A minibinder for the ribonuclease VapC from Haemophilus influenzae

The starting design is a 78-residue minibinder that meets VapC through its first and fourth helices and its C-terminal tail. All structures here are predictions, and every binding outcome is inferred from them without measurement.

Target sequence: MLKYMLDTNIVIYVIKRRPLEILSRFNQNAGKMCVSSITVAELYYGAEKSEYPERNIAVIEDFLSRLTILDYQPKHAAHFGNIKAELSKQGKLIGENDIHIAAHARSEGLILVSNNLREFERVIALRTENWV

Starting design: QSLSSSSNSFISLMARIYIRILASLLSGGGRRGRRARRVRELAADEDEFDNLSEEELIEILEVAEENADEIDKDLFSQ

The two are predicted to dock like this:
């Protein structure tokens, strides 16, 4: 049963910094972790703009092979509309893809895991954890 | 009794990712210390890699950290 959705920032952090304590926590939660297809899109963009796209795509695909990827669907987009409208009313918009990922996690009832929660703390009814 | 294998852990996954990156960085014919040679041997032999202990996997991650500046240019460069 899935419990955690990892945001794009913590995935990149883990890939680049190989933090042993976080890797151990990933092992403890094997089978409970997923990423949004929005995060997958962001990772492919990062690889494609890099100096070695083919190598970096292989890195991303190897890493993602151990995670569940959840498709972004209309039910998640409904939460996106609600979140974006609410943040807009407050004059506190965050990055567009962050809103999509927050919407995905909230609509699935998952805990969003990140290494920087500052922007996500603005999203009502989103459970969050910082594993860093 | 059987010894536990770390071949499916996230530590093993990260070590496998980085052994391939490190082997590519060292392919220019330069001669390095014992660690660099060991890295290239492990990248070339998946069966030998699969038999590594957790301590040996962590050593690979330590070599990756020693080369972090060059690896960062290779991964998600800006």
């Amino acid at each position: 049963m899935l419990k955690y959705m990892l945001d794009t920032n913590i995935v990149i952090y883990v890939i680049k910094r190989r933090p042993l304590e976080i890797l151990s926590r990933f092992n403890q939660n094997a089978g409970k972790m997923c990423v949004s297809s929005i995060t997958v899109a962001e990772l492919y963009y990062g690889a494609e703009k890099s100096e070695y796209p083919e190598r970096n795509i292989a890195v991303i695909e190897d890493f993602l092979s151990r995670l569940t990827i959840l498709d972004y669907q209309p039910k998640h987009a409904a939460h996106f509309g609600n979140i974006k409208a609410e943040l807009s009313k407050q004059g506190k918009l965050i990055g567009e893809n962050d809103i999509h990922i927050a919407a995905h996690a909230r609509s699935e009832g998952l805990i969003l895991v990140s290494n920087n929660l500052r922007e996500f703390e603005r999203v009502i009814a989103l459970r969050t954890e910082n594993w860093v | 009794q059987s010894l536990s294998s770390s071949s499916n852990s996230f530590i093993s996954l990260m070590a496998r990712i980085y052994i391939r990156i490190l082997a590519s960085l060292l392919s220019g014919g330069g001669r390095r210390g014992r660690r660099a040679r060991r890295v290239r041997e492990l990248a070339a032999d998946e069966d030998e890699f699969d038999n590594l202990s957790e301590e040996e996997l962590i050593e690979i991650l330590e070599v990756a950290e020693e080369n972090a500046d060059e690896i960062d240019k290779d991964l998600f460069s800006q």

Binder helix 1 lays F10, I11, L13, M14 and I17 on a largely hydrophobic surface that includes target I15, L23, F26, M33, V59 and F63. Binder R20 forms a salt bridge with target D62. In helix 4, binder E65, D72 and D74 pair with target R18, R17 and R55, respectively. In the tail, binder F76 rests against target K16, G46, A47 and I60. Each mutant is made from the working design, the best so far, and compared with it.

1. If we introduce S7Q and D72Y, the prediction is looser binding. Binder S7 only grazes target R66, whereas Q7 makes a backbone hydrogen bond with target N27. Binder Y72 lies against target K16 and R17 and hydrogen-bonds to R17, but the aspartate's salt bridge is gone. The backbone hydrogen bond between binder N8 and target R66 also disappears, as does the packing of binder I17 on target F63. The new contacts apparently fail to repay these losses, and the starting design is kept.

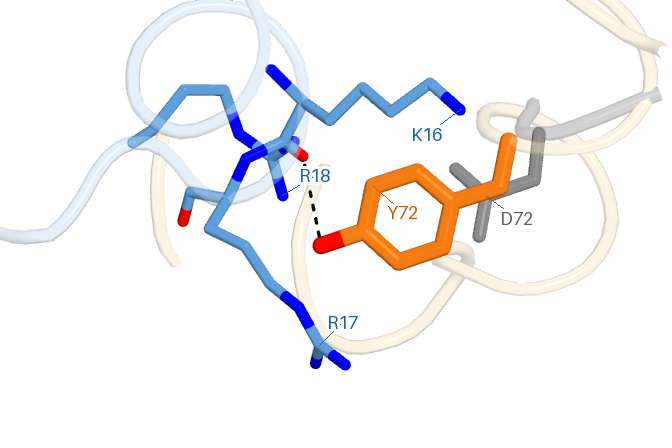
The D72Y replacement near target K16, R17 and R18, with the old side chain gray, the new one orange and target residues blue. The close-ups each come from a single predicted structure, whose polar contacts are dashed; the text goes by what most predictions agree on, which may be fewer bonds.

2. Introduced into the working design, I11M and L13F produce a large predicted loss in binding. In helix 1, binder I11 normally touches target L23, and binder L13 sits against target D62, F63 and R66. A rigid aromatic ring may fit this site less well than leucine, but the mutant cannot be placed reliably on the target, so its contacts offer no explanation. Both replacements are discarded.

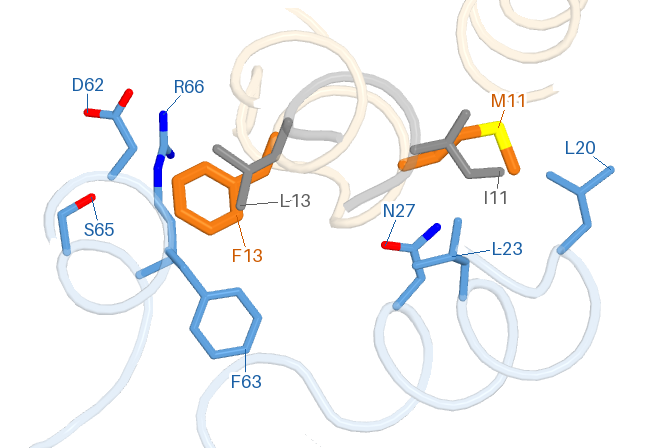
L13F and I11M, with target residues including L23, D62, F63 and R66.

3. Within the binder, L13F and L75T together decrease the predicted affinity for the target. The second replacement puts a small polar residue in the tail, where binder L75 only brushes target K16, N56 and V59. The pose is again uncertain. Recurrence makes L13F a suspect, although it is not tested alone, and neither replacement is kept.

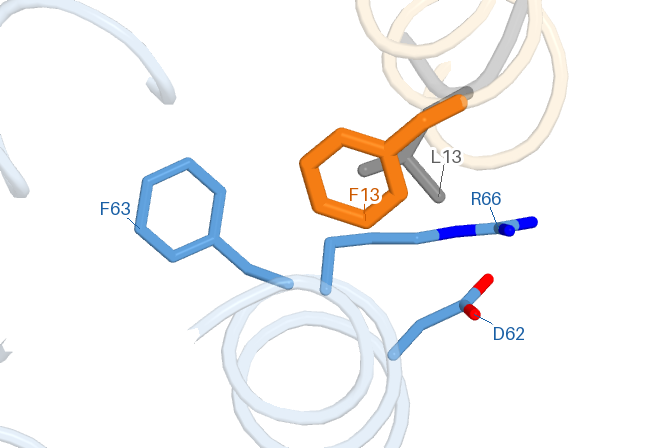
L13F beside target D62, F63 and R66.

4. The I11V and D72K mutant, set against the working design, is a weaker predicted binder. Valine shortens the side chain that reaches target L23, and lysine puts a positive charge where binder D72 pairs with target R17. Repulsion is plausible, but there is no dependable pose in which to check it. The starting design stays.

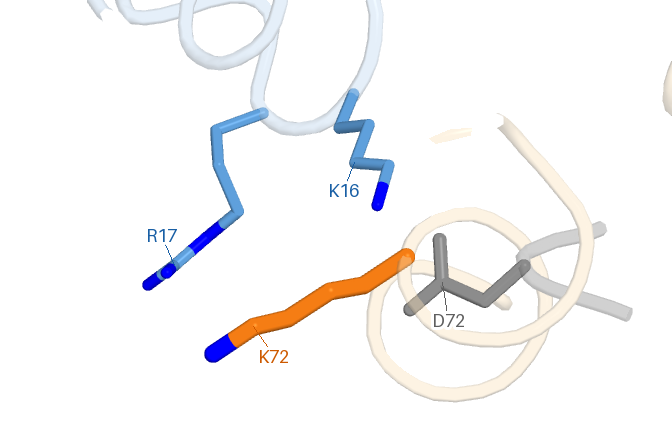
D72K beside target K16 and R17.

5. Benchmarked against the working design, the A68E and D74V mutant ranks far higher for predicted binding. Binder A68 scarcely reaches target R17 and R18, whereas the longer, acidic E68 forms salt bridges with both. Binder V74 gives up the salt bridge to target R55 but still packs against target Y52 and R55 and keeps the backbone hydrogen bond to target N56.

The tail also engages further: binder F76 gains a backbone hydrogen bond with target N56, binder S77 bonds backbone to backbone with target E51, and binder Q78 meets target K49. Binder Y18 loses its packing on target I15. Charge pairing and a better-seated tail may both contribute, and this mutant becomes the working design.

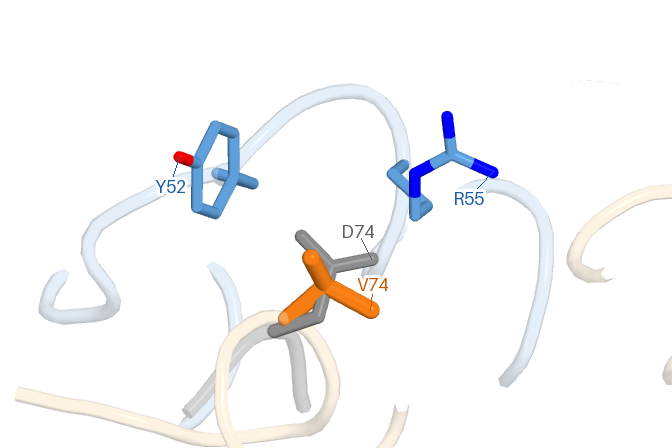
D74V beside target Y52 and R55.

6. If we introduce I21F and S77V, looser binding is expected. Binder I21 is barely in reach of target R55 and V59, while F21 packs against V59. Binder V77 meets target I60 but lacks the serine's backbone hydrogen bond to target E51. This exchange suggests a displaced tail, for which added hydrophobic contact may be poor compensation. Neither replacement is carried forward.

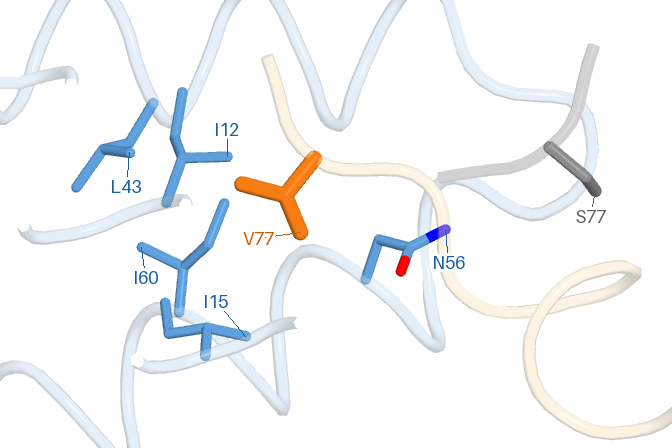
S77V with target residues including L43, N56 and I60, the old binder being laid onto the new pose.

7. Introduced into the working design, M14F and F76S produce a large loss in modelled binding. Binder F14 keeps the methionine's contacts with target I15, L23 and F63 and adds target V14, but binder F10, I17 and A64 lose touch with target L67, F63 and R18, respectively. Binder S76 retains the backbone hydrogen bond to target N56 while giving up the ring's packing on target G46, A47 and I60. Vacating that nonpolar site is probably costly, and the mutant is set aside.

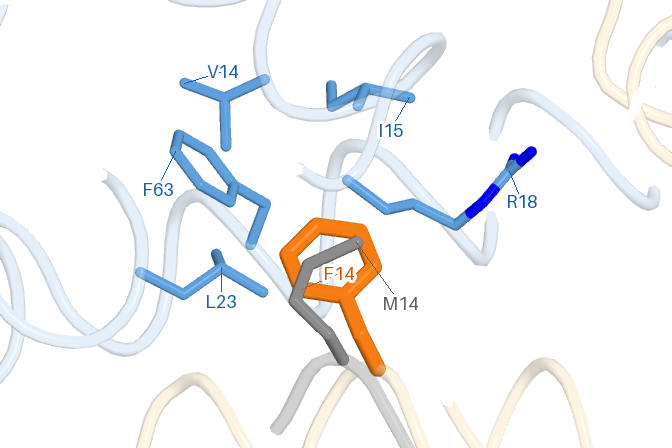
M14F among target V14, I15, R18, L23 and F63.

8. Within the binder, F10W and I17L leave the predicted affinity about the same. Binder W10 preserves the phenylalanine's contacts with target F26, N27, M33, R66 and L67, and its larger ring also reaches target F63. Binder L17 stays against target V59 and D62 but loses the isoleucine's contact with F63. The effects may cancel, or both may be small. The working design is unchanged.

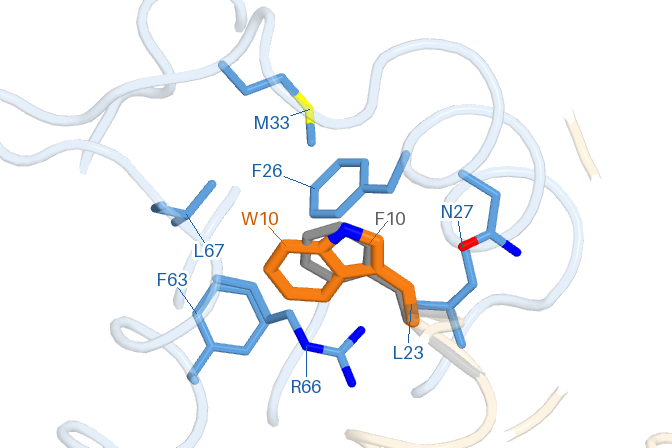
F10W with target residues including F26, N27, M33, F63, R66 and L67.

9. The M14F and Y18F mutant, set against the working design, is predicted to be a weaker binder. Binder F18 still lies on target R18 but, lacking the hydroxyl, loses the hydrogen bonds to that residue and to the backbone of target I15. Binder F14 gains contacts with target V14 and R18, yet binder F10, I17 and A64 lose the same contacts as in mutant 7. The repetition suggests that a ring at position 14 disturbs neighbouring packing that flexible methionine permits. Both replacements are dropped.

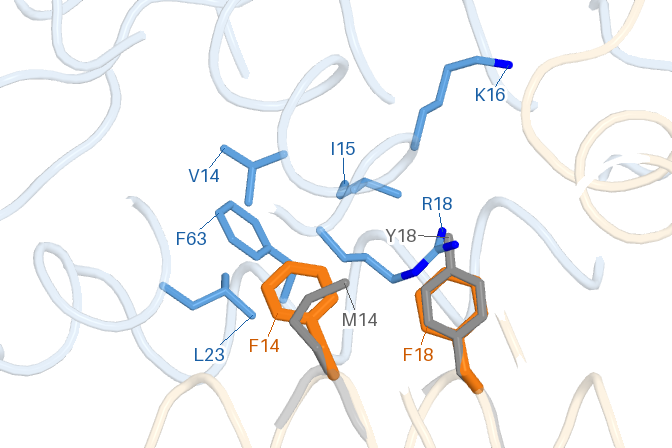
M14F and Y18F with target residues including V14, I15, R18, L23 and F63.

10. Benchmarked against the working design, the E68L and K73Y mutant ranks far lower for predicted binding. Binder L68 touches target R18 but cannot form the glutamate's salt bridges with target R17 and R18. Binder K73 hardly meets target Y52, whereas Y73 packs against it and hydrogen-bonds to target E51. A loss despite these and other new contacts supports a role for the negative charge at position 68, although the tyrosine could also be responsible. The mutant is not kept.

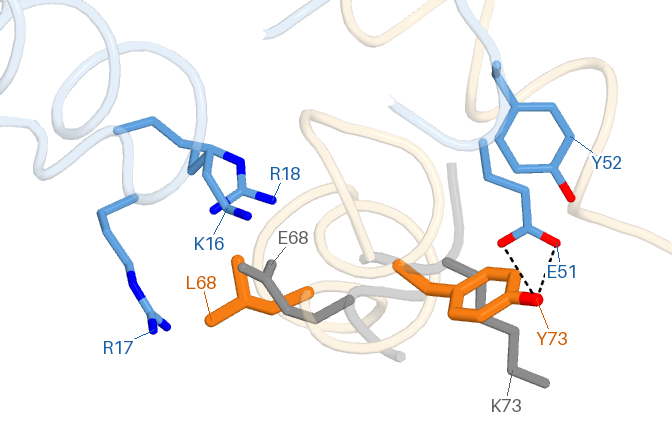
E68L and K73Y near target K16, R17, R18, E51 and Y52.

11. If we introduce Y18M and E65D, predicted binding holds roughly steady. Binder M18 keeps the packing on target R18 but loses the tyrosine's hydrogen bonds. Binder E65 by now only skims target R18, and the shorter D65 restores a salt bridge to it. Nearby, binder M14 gains contact with that arginine while binder A64 loses it. The salt bridge may offset the missing hydrogen bonds, and the working design stands.

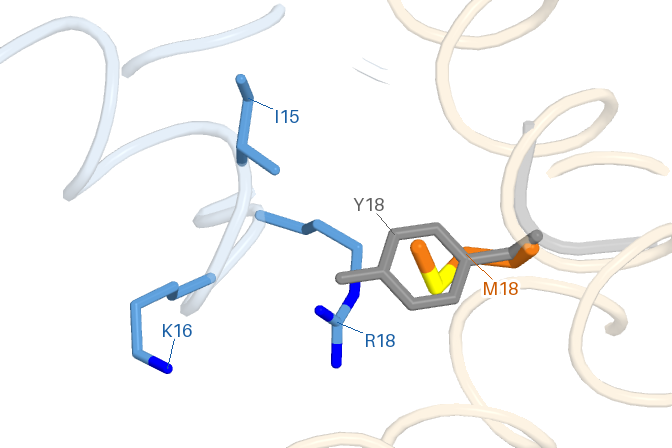
Y18M beside target I15, K16 and R18.

12. Introduced into the working design, L13A and S77A produce a large predicted loss in binding. Binder A77 preserves the backbone hydrogen bond to target E51, which needs no serine hydroxyl. Binder A13, however, touches only target R66, where leucine also covers target F63. Binder N8 loses its backbone hydrogen bond to R66, and the positive charge of binder R16 comes close to that same target arginine. The contacts point toward position 13 as the likelier cause, and both replacements are rejected.

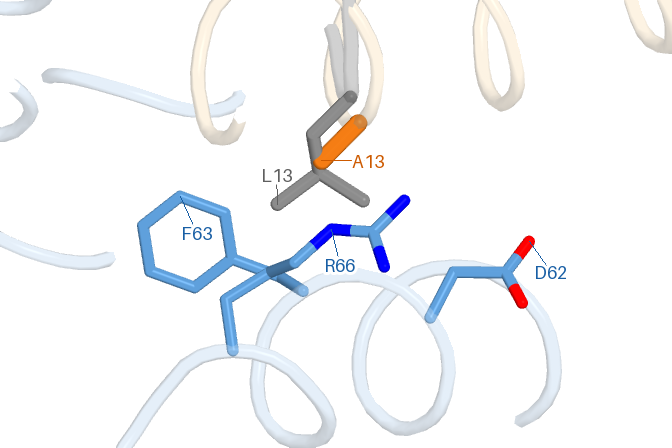
L13A beside target D62, F63 and R66.

13. Within the binder, S7I and R20H decrease the computed affinity. Neither new side chain holds a stable contact with the target. Little is lost directly at position 7, which only grazes target R66, but the shorter, mostly neutral histidine forfeits the salt bridge from binder R20 to target D62. That loss may explain the result, along with lost contacts between binder F10 and target L67 and between binder S77 and target E51. Neither replacement is retained.

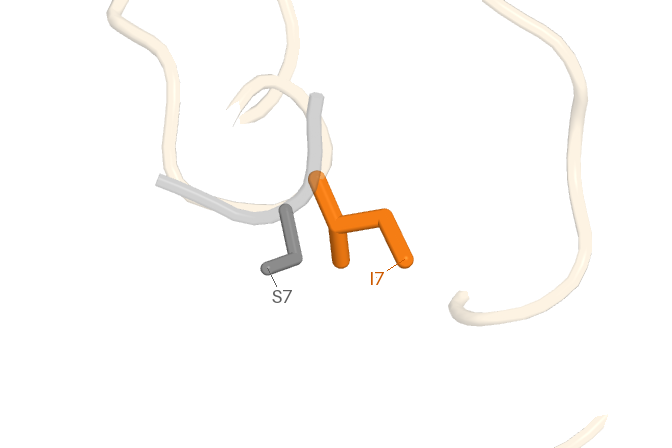
S7I, with no target residue close enough to be drawn.

14. The L61F and S77K mutant, set against the working design, is a much weaker predicted binder. Binder L61 packs on target R18, whereas F61 lies against target L20 and L23. Binder K77 loses the backbone hydrogen bond to target E51 and makes only glancing contact there. Binder Y18 also loses its hydrogen bond to target R18, and binder R16 again approaches target R66. Disruption at both the tail and the arginine site may contribute, and the mutant is discarded.

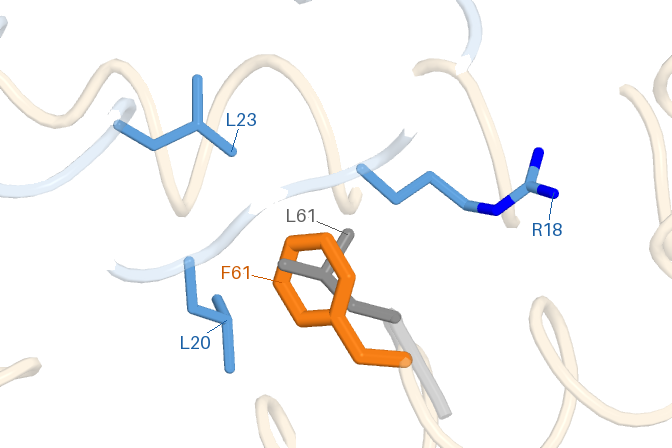
L61F near target R18, L20 and L23.

15. Benchmarked against the working design, the D72G and F76E mutant ranks far lower for modelled binding. Binder G72 has no side chain to pair with target R17 and may also loosen helix 4. Binder E76 merely grazes target K16, abandoning the phenylalanine's contacts with target G46, A47, N56 and I60. Binder S77 and Q78 release target E51 and K49 as well. Together with mutant 7, this suggests that the tail depends on a hydrophobic anchor at position 76. Neither replacement is kept.

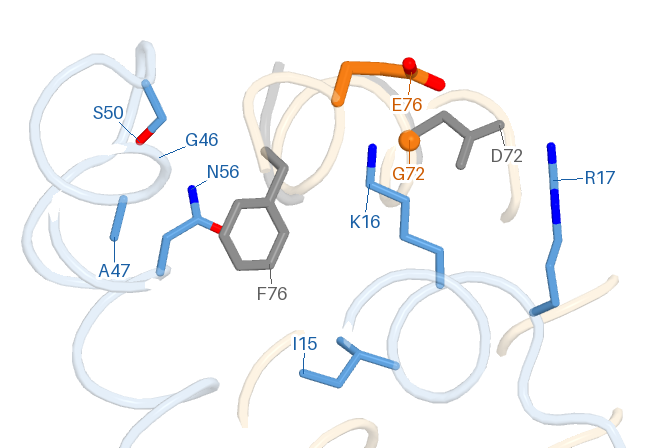
F76E and D72G with target residues including K16, R17, G46, A47 and N56.

16. If we introduce F10W and E65D, the prediction is tighter binding. Binder W10 adds target F63 to the surface that phenylalanine covers, and binder D65 turns a marginal contact with target R18 into a salt bridge. Both replacements appear in earlier mutants with little net effect, but here binder I17 and Y18 remain intact. I17L and Y18M may therefore have masked a benefit, or the gain may require the pair. This mutant becomes the working design.

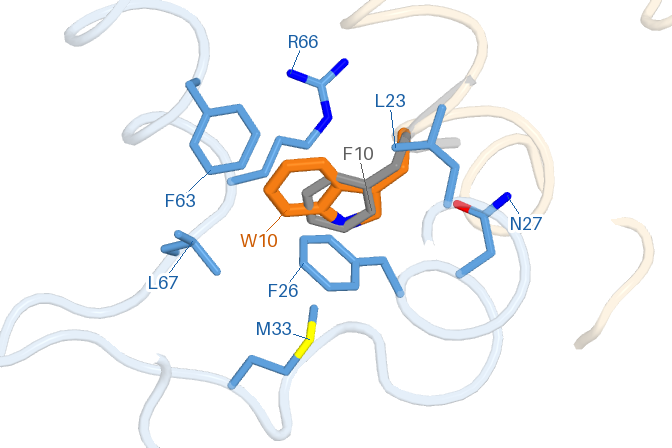
F10W with target residues including F26, M33, F63, R66 and L67.

17. Introduced into the working design, I21Y and L75Y produce a large loss in predicted binding. Binder Y21, unlike the isoleucine, packs against target V59 and hydrogen-bonds to target N56. Binder Y75 leaves the leucine's place on V59 for target Y52, R55 and N56. Meanwhile, binder V74 loses its hold on target R55 and N56, and binder L13 loses target F63. The tyrosines appear to displace established contacts in making their own, and both are dropped.

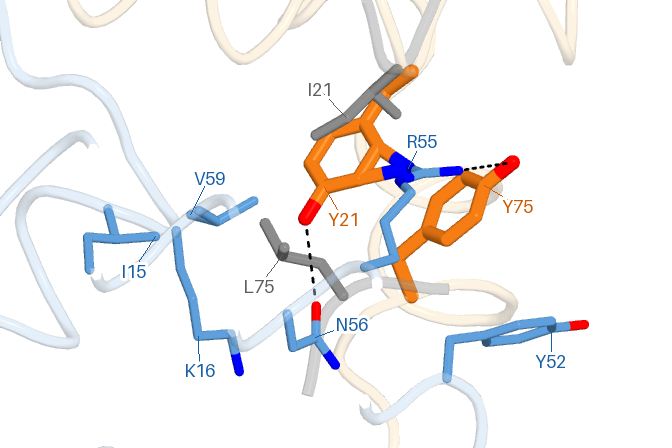
L75Y and I21Y with target residues including Y52, R55, N56 and V59.

18. Within the binder, Y18N and L61F decrease the expected affinity. Binder N18 still hydrogen-bonds to target R18 but loses the tyrosine's packing there and its bond to the backbone of target I15. Binder F61 presses against target R18, L20 and L23, which leucine now barely reaches. However, binder A64 loses contact with target R18 and binder E68 loses its salt bridge to it. As in mutant 14, interactions around this arginine seem to suffer, and the working design is retained.

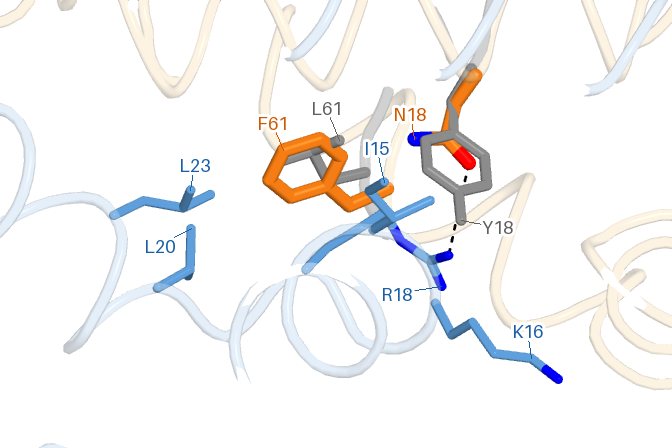
L61F and Y18N near target I15, K16, R18, L20 and L23.

19. The S24D and V39I mutant, set against the working design, is predicted to be a roughly equivalent binder. Binder D24 converts the serine's hydrogen bond with target R55 into a salt bridge. Binder position 39, in helix 2, has no lasting target contact with either side chain. The cost of stripping water from the charges may cancel the benefit of pairing them, though the contacts do not settle this. Neither replacement is adopted.

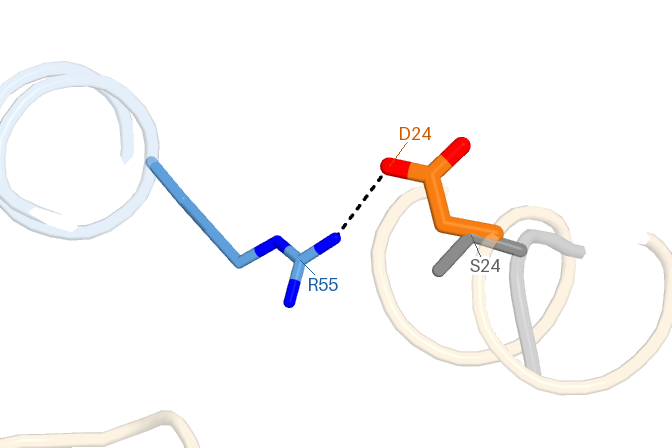
S24D beside target R55.

The best design is mutant 16, which carries F10W, E65D, A68E and D74V. Its predicted binding is far better than that of the start, and its interface is modelled with confidence.

Final design: QSLSSSSNSWISLMARIYIRILASLLSGGGRRGRRARRVRELAADEDEFDNLSEEELIEILEVADENEDEIDKVLFSQ

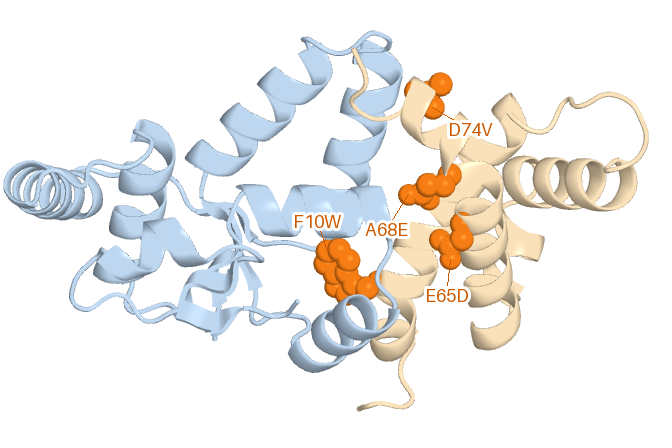
The final complex, with the target pale blue, the binder pale orange and side chains that differ from the start as orange spheres.

Because replacements are tested in pairs, preferences at single positions remain inferences. On binder helix 1, the predictions favor a large aromatic residue at position 10, against target F26, M33 and F63, followed by the aliphatic side chains of I11, L13, M14 and I17. Mutants with phenylalanine at 13 or 14, or alanine at 13, fare worse. Beside this patch, they favor keeping binder R20 opposite target D62, and binder Y18 for packing and hydrogen bonding at target R18, although methionine is tolerated there alongside D65.

On helix 4, the predictions favor acidic residues at binder positions 65, 68 and 72, facing target R17 and R18. Target R55 shows no similar demand for an acid, and valine serves at binder position 74. In the tail, they favor phenylalanine at 76, against target G46, A47 and I60, and a small residue such as serine at 77 that preserves the backbone bond to target E51. They disfavor polar residues at 76, loss of the acid at 68 or 72, and added rings at 21, 61 or 75, whose new contacts come with the loss of existing ones in the mutants tested.